Engineer: What is the target, and where is its site?

Analyst: It is the C-terminus of fuselloviral protein SSV2p09, from Saccharolobus solfataricus. The site is mostly helical, mixing charged and aromatic residues. All structures and outcomes here are computed, not measured, and real binding may differ.

Engineer: The target sequence is: MINEHYYEGLQDKYDLTLYVKAKDSYYPLVWIDITGSSWTEEQSKERYGESVYAILSAKVEVAIKHDVMGRVWFIHYNDTEDKLKCISALQILNLERQGKIKKDKFERDAKSEYYLIPVSMWKNLVELRVAIKGFYQSFKEYLTRVSGK

The starting antibody Fv is: VH: DVQLQESGPSLVKPSQTLSLTCSVTGDFIFLTSWSWIRKFPGNRLEYMGYVAVFDFTLYNPSLKSRISITRDTSKNQYYLDLNSVTTEDTATYYCANSRGVYWGQGTLVTVSA VL: DIVLTQSPATLSVTPGNSVSLSCRASQSVSDLLHWYQQKSHESPRLLIKFASTLESGIPSRFSGSGSGTDFTLSINSVETEDFGMYFCQQLGGGLHTFGGGTKLEIK

This is the structural model for those sequences.
């Protein structure tokens, strides 16, 4: 049985919540946050050899607190490729643990920390679609087992 | 209510692979993260890693590439494999949900010749 | 990696008195810190989640405070059932490191 109280208020922390309908209820599947591209600075290109996109570390911390790191996804519009890119909170944490990215502060917002994530580390939006489909299938199996009891 | 139970050998020889199973009842493991933790003689706890939705993992770097945590959602179980063990891997091994609310009872694994 | 240093290593107290246990992180972990109790022959028991939130079913004599690098677990009016080991755990960066523990024992 899914513990629905565990996710209360989480829909207010991100831009979108994708639900699956099960009988008389809706169960959250994935949370999505749309990020801007205002963090593509020439300074970032010189440090990383490419543009970076920033994600508030607080948004990743929310995913940790609710144990939904693999179910929280960030999307940005890549101006150069003219397409959407994505990354999960879990992928961000794995990159940080590997030492490939760190939290950092920008001058304009010295109170907030951000993950600065180079464009090459962001994933094709297909990865989010595949994740959603796989997750939906696992959830269907879960519901079958619960109702078969 | 949610219950976790570790199972596996209590004695493993050096250089072998330690393999443990955590069986979860009262909740399904599909949607959340599930952890392995060990307690060494002398009361030191070490977080080993977790497996999450879509089989994503996060491992303690101190275990280098010796560790593998996997799951089987059809059996509602998740597993620890720790390769190339030494006597320093002797510990009580716990499974727990990653929030730390539910823990197994722990299983002592001794590594000795 | 983030190191958690707990102090003191051992704390002796007479039941009825209050105590504070310290956990210090080598770098900021925000409020991503838990406190656990572990008695002999038992599994760890979550007391405080996210620095200051009391876990359901835990007595109100337990409280937590702090953020960033300095964290405190307080026990008001220690009871005989409170003796045992206490651990902090950080969740920053997704790596869930434990502190070395504080042993709370009867004076």
């Amino acid at each position: 049985m899914i513990n629905e109280h565990y996710y209360e208020g989480l829909q207010d922390k991100y831009d979108l919540t994708l639900y699956v309908k099960a009988k008389d209820s809706y169960y959250p599947l994935v949370w999505i946050d749309i990020t801007g591209s205002s963090w593509t600075e020439e300074q970032s290109k010189e440090r990383y050899g490419e543009s970076v996109y920033a994600i508030l570390s607080a948004k990743v911390e929310v995913a940790i607190k609710h144990d939904v790191m693999g179910r929280v996804w960030f999307i940005h519009y890549n101006d150069t490729e003219d397409k959407l890119k994505c990354i999960s909170a879990l992928q961000i944490l794995n990159l940080e643990r590997q030492g490939k990215i760190k939290k950092d502060k920008f001058e304009r917002d010295a109170k907030s920390e951000y993950y600065l994530i180079p464009v090459s580390m962001w994933k094709n939006l297909v990865e989010l679609r595949v994740a959603i489909k796989g997750f939906y299938q696992s959830f269907k199996e879960y519901l079958t087992r619960v109702s078969g009891k | 209510d949610v219950q976790l139970q570790e199972s596996g050998p209590s004695l493993v020889k050096p250089s072998q692979t330690l393999s443990l199973t955590c069986s979860v009842t009262g909740d399904f493991i599909f949607l959340t993260s599930w952890s392995w933790i060990r307690k060494f003689p002398g009361n030191r706890l070490e977080y080993m890693g977790y497996v999450a939705v879509f089989d994503f993992t996060l491992y303690n770097p101190s275990l280098k590439s010796r560790i593998s945590i996997t799951r089987d959602t059809s059996k509602n179980q998740y597993y620890l494999d720790l390769n190339s063990v030494t006597t320093e891997d002797t510990a009580t091994y716990y499974c727990a949900n990653s929030r730390g609310v539910y823990w197994g009872q722990g299983t002592l694994v001794t590594v000795s010749a | 990696d983030i190191v958690l240093t707990q102090s003191p290593a051992t704390l002796s107290v007479t039941p009825g008195n209050s105590v504070s246990l310290s956990c210090r992180a080598s770098q900021s972990v925000s409020d991503l810190l838990h406190w656990y109790q572990q008695k002999s022959h038992e599994s760890p028991r979550l007391l405080i989640k996210f620095a200051s939130t009391l876990e359901s079913g835990i007595p109100s004599r337990f409280s937590g405070s702090g953020s960033g690098t300095d964290f405190t677990l307080s026990i008001n009016s220690v009871e005989t059932e409170d003796f045992g080991m206490y651990f902090c755990q950080q969740l920053g960066g997704g790596l869930h490191t434990f502190g070395g523990g504080t042993k709370l024992e009867i004076k």

Analyst: Numbering is sequential along each chain. HC and LC mark heavy and light chain residues; unmarked residues are the target's. Each variant is compared with the template, the best design so far.

Engineer: True or false: HC V to R at position 53 would outperform the template.

Analyst: False, it is predicted to do far worse. HC V53, in CDR-H2, rests against G70 and F135. Arginine yields no reliable pose, perhaps being too long and charged for that spot.

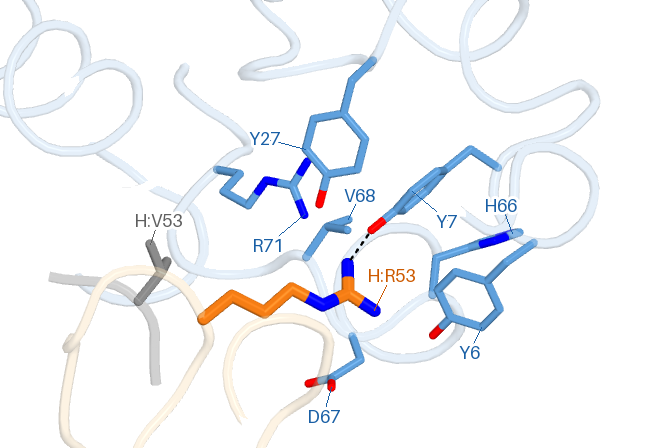
HC V to R at position 53 with target Y6, D67 and R71; old side chains are gray, new ones orange and target residues blue. Only one of the repeated predictions is pictured each time, with dashes for its possible hydrogen bonds; the discussion ignores those that don't recur across predictions.

Engineer: Does HC L to Q at position 31 loosen the hold?

Analyst: No, the predicted hold is firmer, making this the template. In CDR-H1, leucine touches I2, F135 and F139. The pose shifts, and glutamine meets I2, N3, Y6 and Y27. Its new hydrogen bonds, to the N3 backbone and from its own backbone to Y7, may explain the gain.

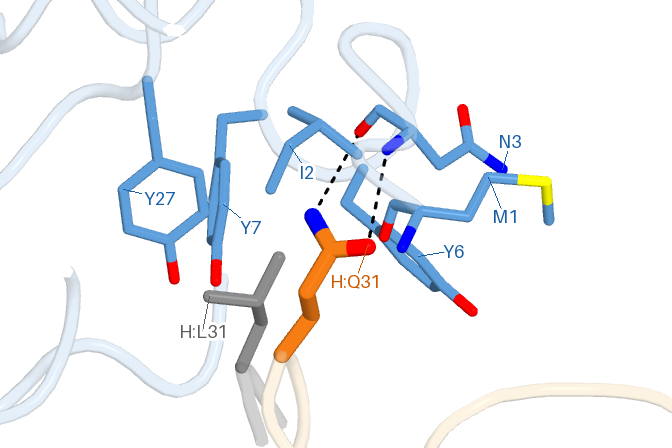
HC L to Q at position 31 with target I2, N3, Y7 and Y27.

Engineer: Which way does binding move with HC F to Y at position 28, L to Y at 58 and S to F at 98, plus LC F to E at 50?

Analyst: Upward in the prediction, so all four are kept. HC F98, in CDR-H3, lies against D67, which serine only grazes. LC E50 keeps the K65 contact, plausibly with a helpful opposite charge. HC Y28 loses V146 and HC Y58 only brushes R97. No single mutation can take the credit.

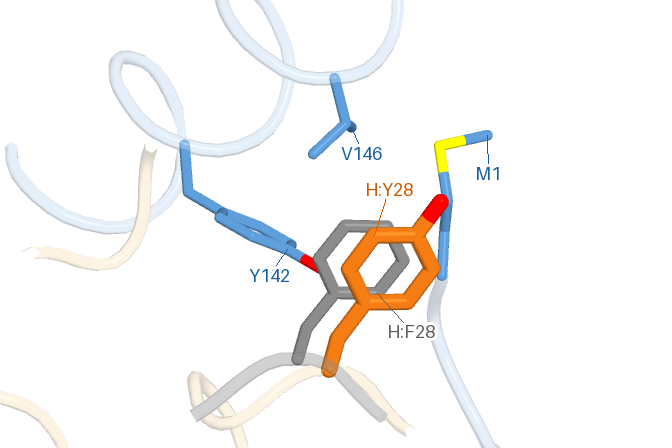
HC F to Y at position 28 with target M1, Y142 and V146.

Engineer: Do HC Y to R at position 28, F to T at 30 and T to Q at 32, plus LC S to A at 30, disrupt association?

Analyst: Yes, predicted association suffers badly, with no dependable pose. The template's HC Y28 touches M1, HC F30 touches Y27, F139 and Y142, HC T32 meets Y6, and LC S30 hydrogen-bonds to E61. Removing two rings and a hydroxyl may cost too much.

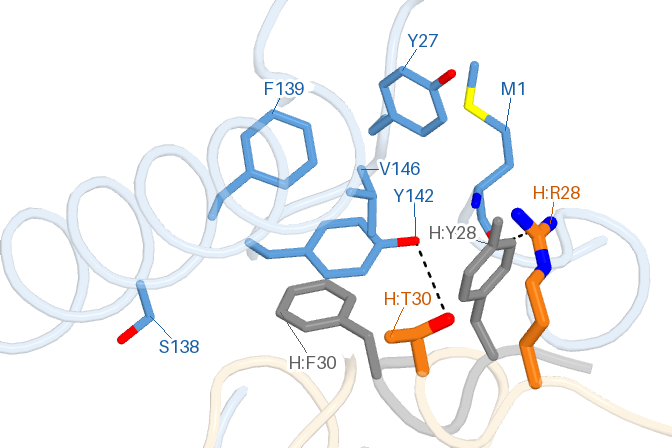
HC F to T at position 30 and Y to R at 28 with target M1, F139 and Y142.

Engineer: True or false: HC Q to L at position 31, S to E at 33 and F to S at 98 would beat the template.

Analyst: False, the model ranks it far lower and finds no convincing pose. The starting design tolerates HC L31 and HC S98, so suspicion falls on HC E33, which replaces a hydrogen bond partner of D67 with a like charge.

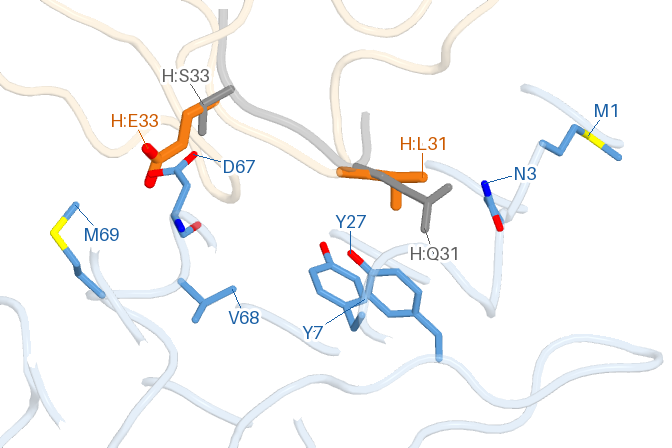
HC Q to L at position 31 and S to E at 33 with target N3, Y7 and D67.

Engineer: Do HC Y to S at position 50, A to K at 52 and F to L at 98 weaken the hold?

Analyst: Yes, the predicted hold is much weaker and the pose uncertain. All three original residues lie by D67, though only HC F98 touches it substantially. Lost aromatic bulk or a crowded lysine could be responsible.

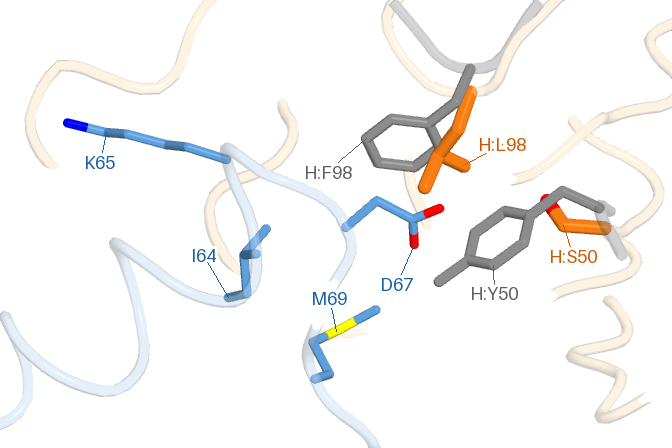
HC F to L at position 98 and Y to S at 50 with target D67 and M69.

Engineer: Where does binding go with HC A to I at position 52 and Y to V at 58, plus LC L to N at 32 and L to I at 95?

Analyst: Sharply downward in the model, without a trustworthy pose. The HC residues only skim D67 and R97, while LC L95 leans on R97. LC L32 covers E61, I64 and K65, so polar asparagine may be costly there.

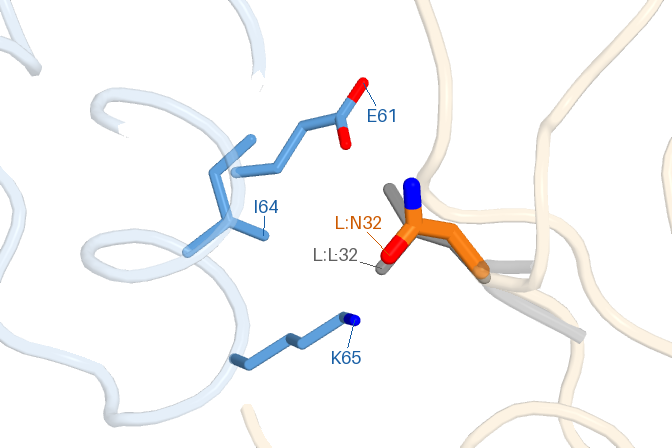
LC L to N at position 32 with target E61, I64 and K65.

Engineer: Do HC Y to F at position 28, Q to L at 31 and Y to F at 58 disrupt association?

Analyst: No, predicted association is about the same, and the template stays. The pose shifts: HC L31 trades glutamine's hydrogen bonds for contact with R71, HC F28 moves from M1 to Y142 and R145, and HC F58 settles on R97. Gains and losses appear to cancel.

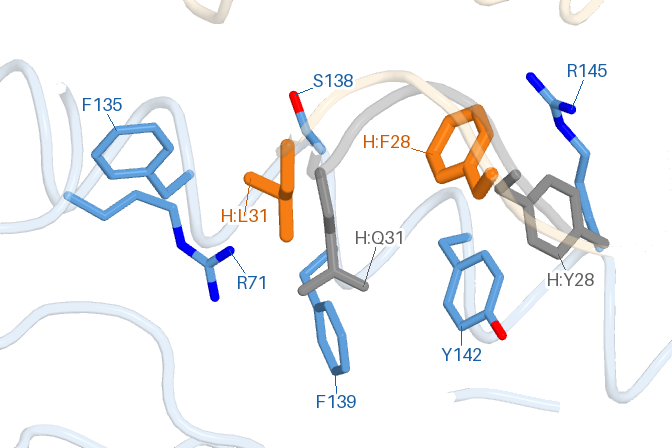
HC Q to L at position 31 and Y to F at 28 with target R71, Y142 and R145.

Engineer: True or false: LC S to D at position 30 would outperform the template.

Analyst: False, it is expected to underperform. This CDR-L1 serine hydrogen-bonds to E61. Aspartate loses that bond and sits near both E61 and E113, where like charges probably repel.

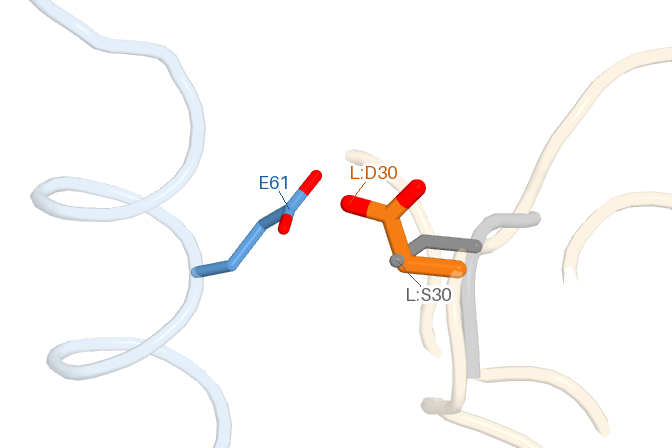
LC S to D at position 30 with target E61.

Engineer: Do HC D to L at position 27 and Q to F at 31, plus LC H to P at 96, reduce the hold?

Analyst: No, the modelled hold is firmer, and this becomes the template. In a shifted pose, HC F31 exchanges glutamine's hydrogen bonds for packing against R71, F135, S138 and F139, a patch suited to a ring. HC L27 just grazes M1 and LC P96 has no lasting contact, so phenylalanine is the likeliest contributor, though it is not isolated.

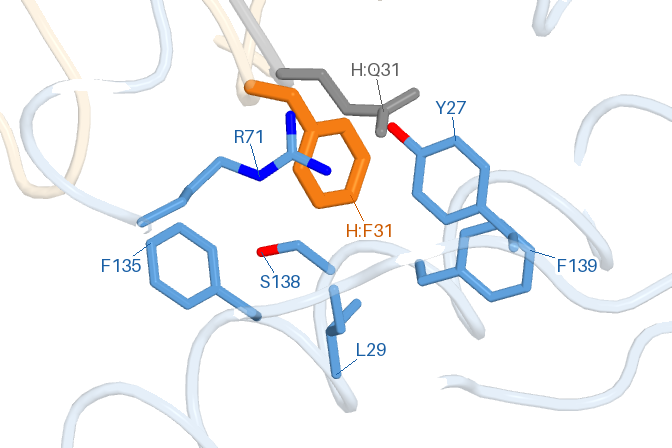
HC Q to F at position 31 with target R71, F135, S138 and F139.

Engineer: Which direction does binding take with HC V to F at position 53?

Analyst: Downward, by prediction. The ring keeps F135 and swaps G70 for R71, but HC F30 and HC F31 both lose F135. Extra bulk seems to displace its neighbours, consistent with the arginine result.

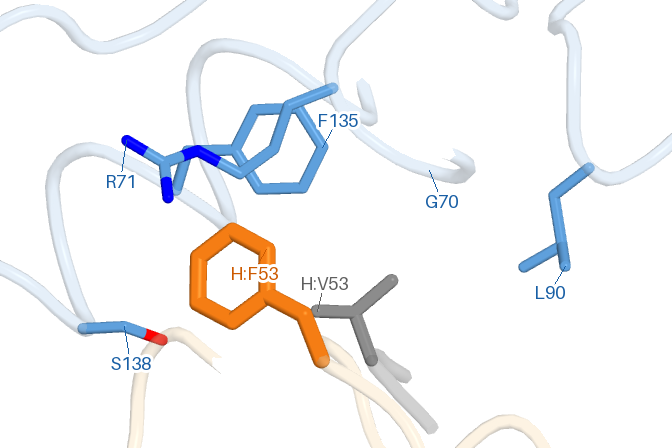
HC V to F at position 53 with target G70, R71 and F135.

Engineer: Does HC F to K at position 31 disrupt association?

Analyst: Yes, severely in the model. Lysine gives up all four of the ring's contacts and touches only Y27. A positive charge probably fits poorly beside R71 and the target's phenylalanines.

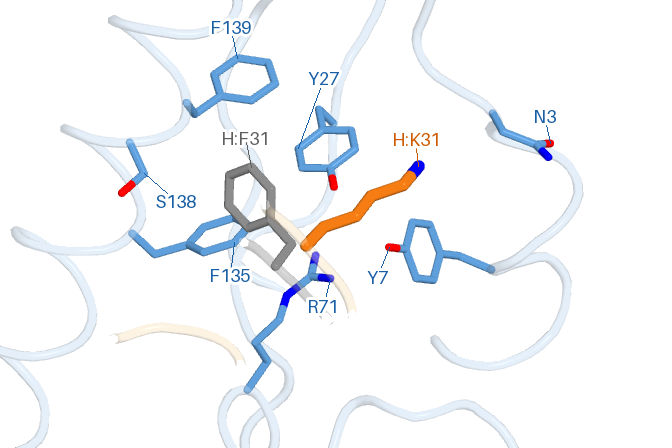
HC F to K at position 31 with target Y27, R71, F135 and F139.

Engineer: True or false: HC F to L at position 31, F to M at 56 and R to K at 99, plus LC S to D at 30, would beat the template.

Analyst: False, it is predicted to fall far behind. HC L31 loses S138 and F139, HC M56 loses N94, and HC K99 loses Y6 and arginine's hydrogen bond to the K65 backbone. LC D30 again faces acidic residues.

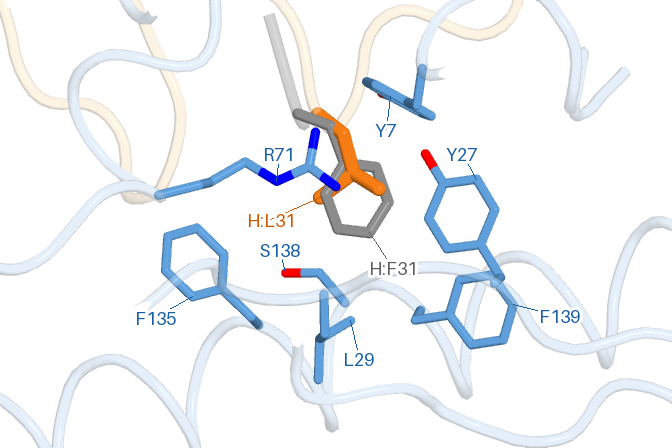
HC F to L at position 31 with target R71, F135 and F139.

Engineer: Do HC Y to L at position 28, F to W at 54 and Y to E at 58 loosen the hold?

Analyst: Yes, the computed hold is far weaker. HC L28 still meets Y142 and HC E58 still meets R97, while HC W54 keeps A131 and F135 but loses G134. Elsewhere, HC F31 leaves S138 and HC Y50 stops packing against R97. These modest changes don't fully explain the drop.

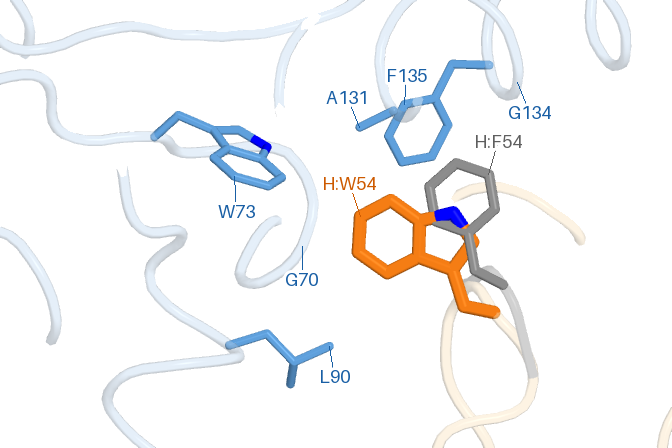
HC F to W at position 54 with target A131, G134 and F135.

Engineer: Which way does binding move with HC Y to Q at position 28, F to H at 30 and Y to Q at 50, plus LC S to K at 30?

Analyst: Steeply downward in the prediction. HC Q28 gains a hydrogen bond to R145, and LC K30 forms salt bridges with E61 and E113. But HC H30 loses F135, and HC Q50 loses tyrosine's hydrogen bond to R97. The polar gains apparently cannot repay the lost aromatics.

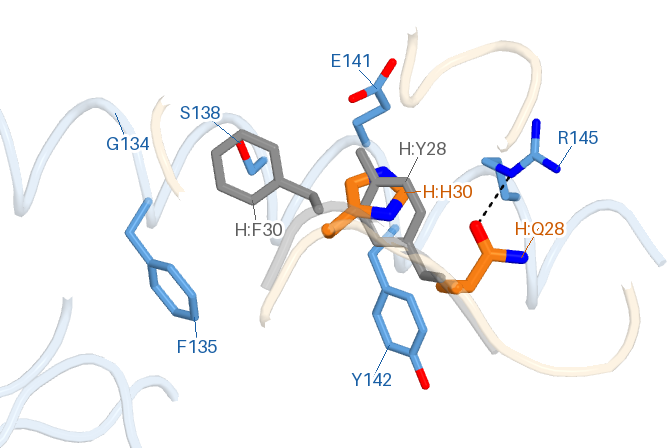
HC Y to Q at position 28 and F to H at 30 with target F135, Y142 and R145.

Engineer: Do HC Y to F at position 28 and F to I at 56, plus LC E to F at 50, disrupt association?

Analyst: Yes, predicted association weakens. HC F28 keeps Y142, but HC I56 retains only L90, losing N94. LC F50 still touches K65 without a complementary charge. Either change could matter.

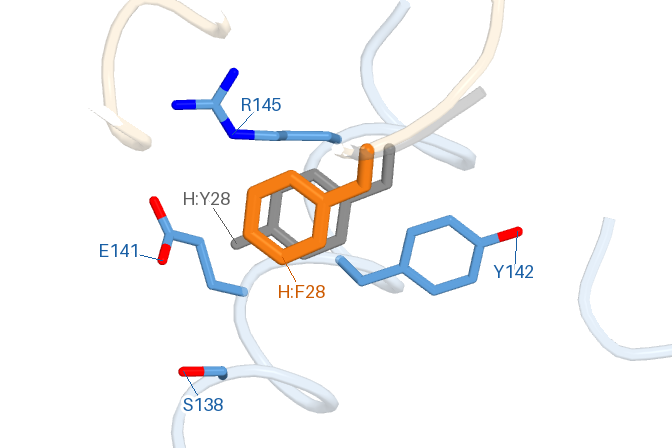
HC Y to F at position 28 with target Y142 and R145.

Engineer: Which design is best overall?

Analyst: The current template, predicted to bind far better than the start, with a confident interface. It carries new residues at HC L27, HC Y28, HC F31, HC Y58, HC F98, LC E50 and LC P96.

Its sequence is: VH: DVQLQESGPSLVKPSQTLSLTCSVTGLYIFFTSWSWIRKFPGNRLEYMGYVAVFDFTYYNPSLKSRISITRDTSKNQYYLDLNSVTTEDTATYYCANFRGVYWGQGTLVTVSA VL: DIVLTQSPATLSVTPGNSVSLSCRASQSVSDLLHWYQQKSHESPRLLIKEASTLESGIPSRFSGSGSGTDFTLSINSVETEDFGMYFCQQLGGGLPTFGGGTKLEIK

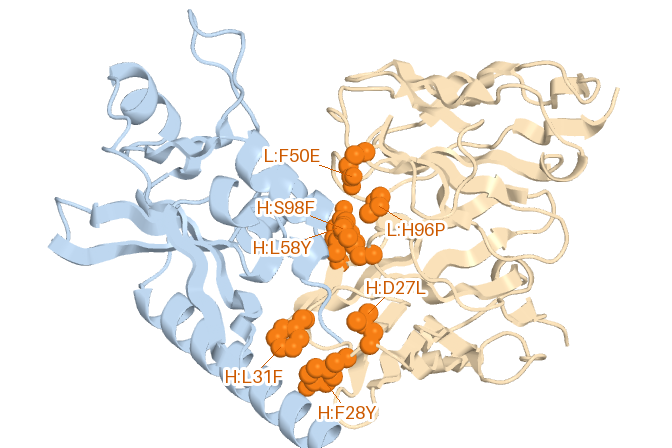
The final complex, with the target pale blue, the binder pale orange and changed side chains as orange spheres.

Engineer: What does this target want from a binder?

Analyst: The predictions favor phenylalanines at HC 30, 31 and 54 around F135, with compact valine at HC 53. Glutamine also serves at HC 31, in another pose. They favor further rings at HC 28 on Y142, HC 56 on L90 and N94, and HC 98 on I64, D67 and M69. The polar anchors are HC S33 to D67, HC Y50 to R97, HC R99 to the K65 backbone and LC S30 to E61, while LC L32 and acidic LC D31 and LC E50 flank K65. Many of these preferences rest on grouped mutations. The predictions argue against bulk at HC 53, lysine at HC 31, acids facing E61 from LC 30 or probably D67 from HC 33, and trading aromatic packing for polar contacts at several positions together.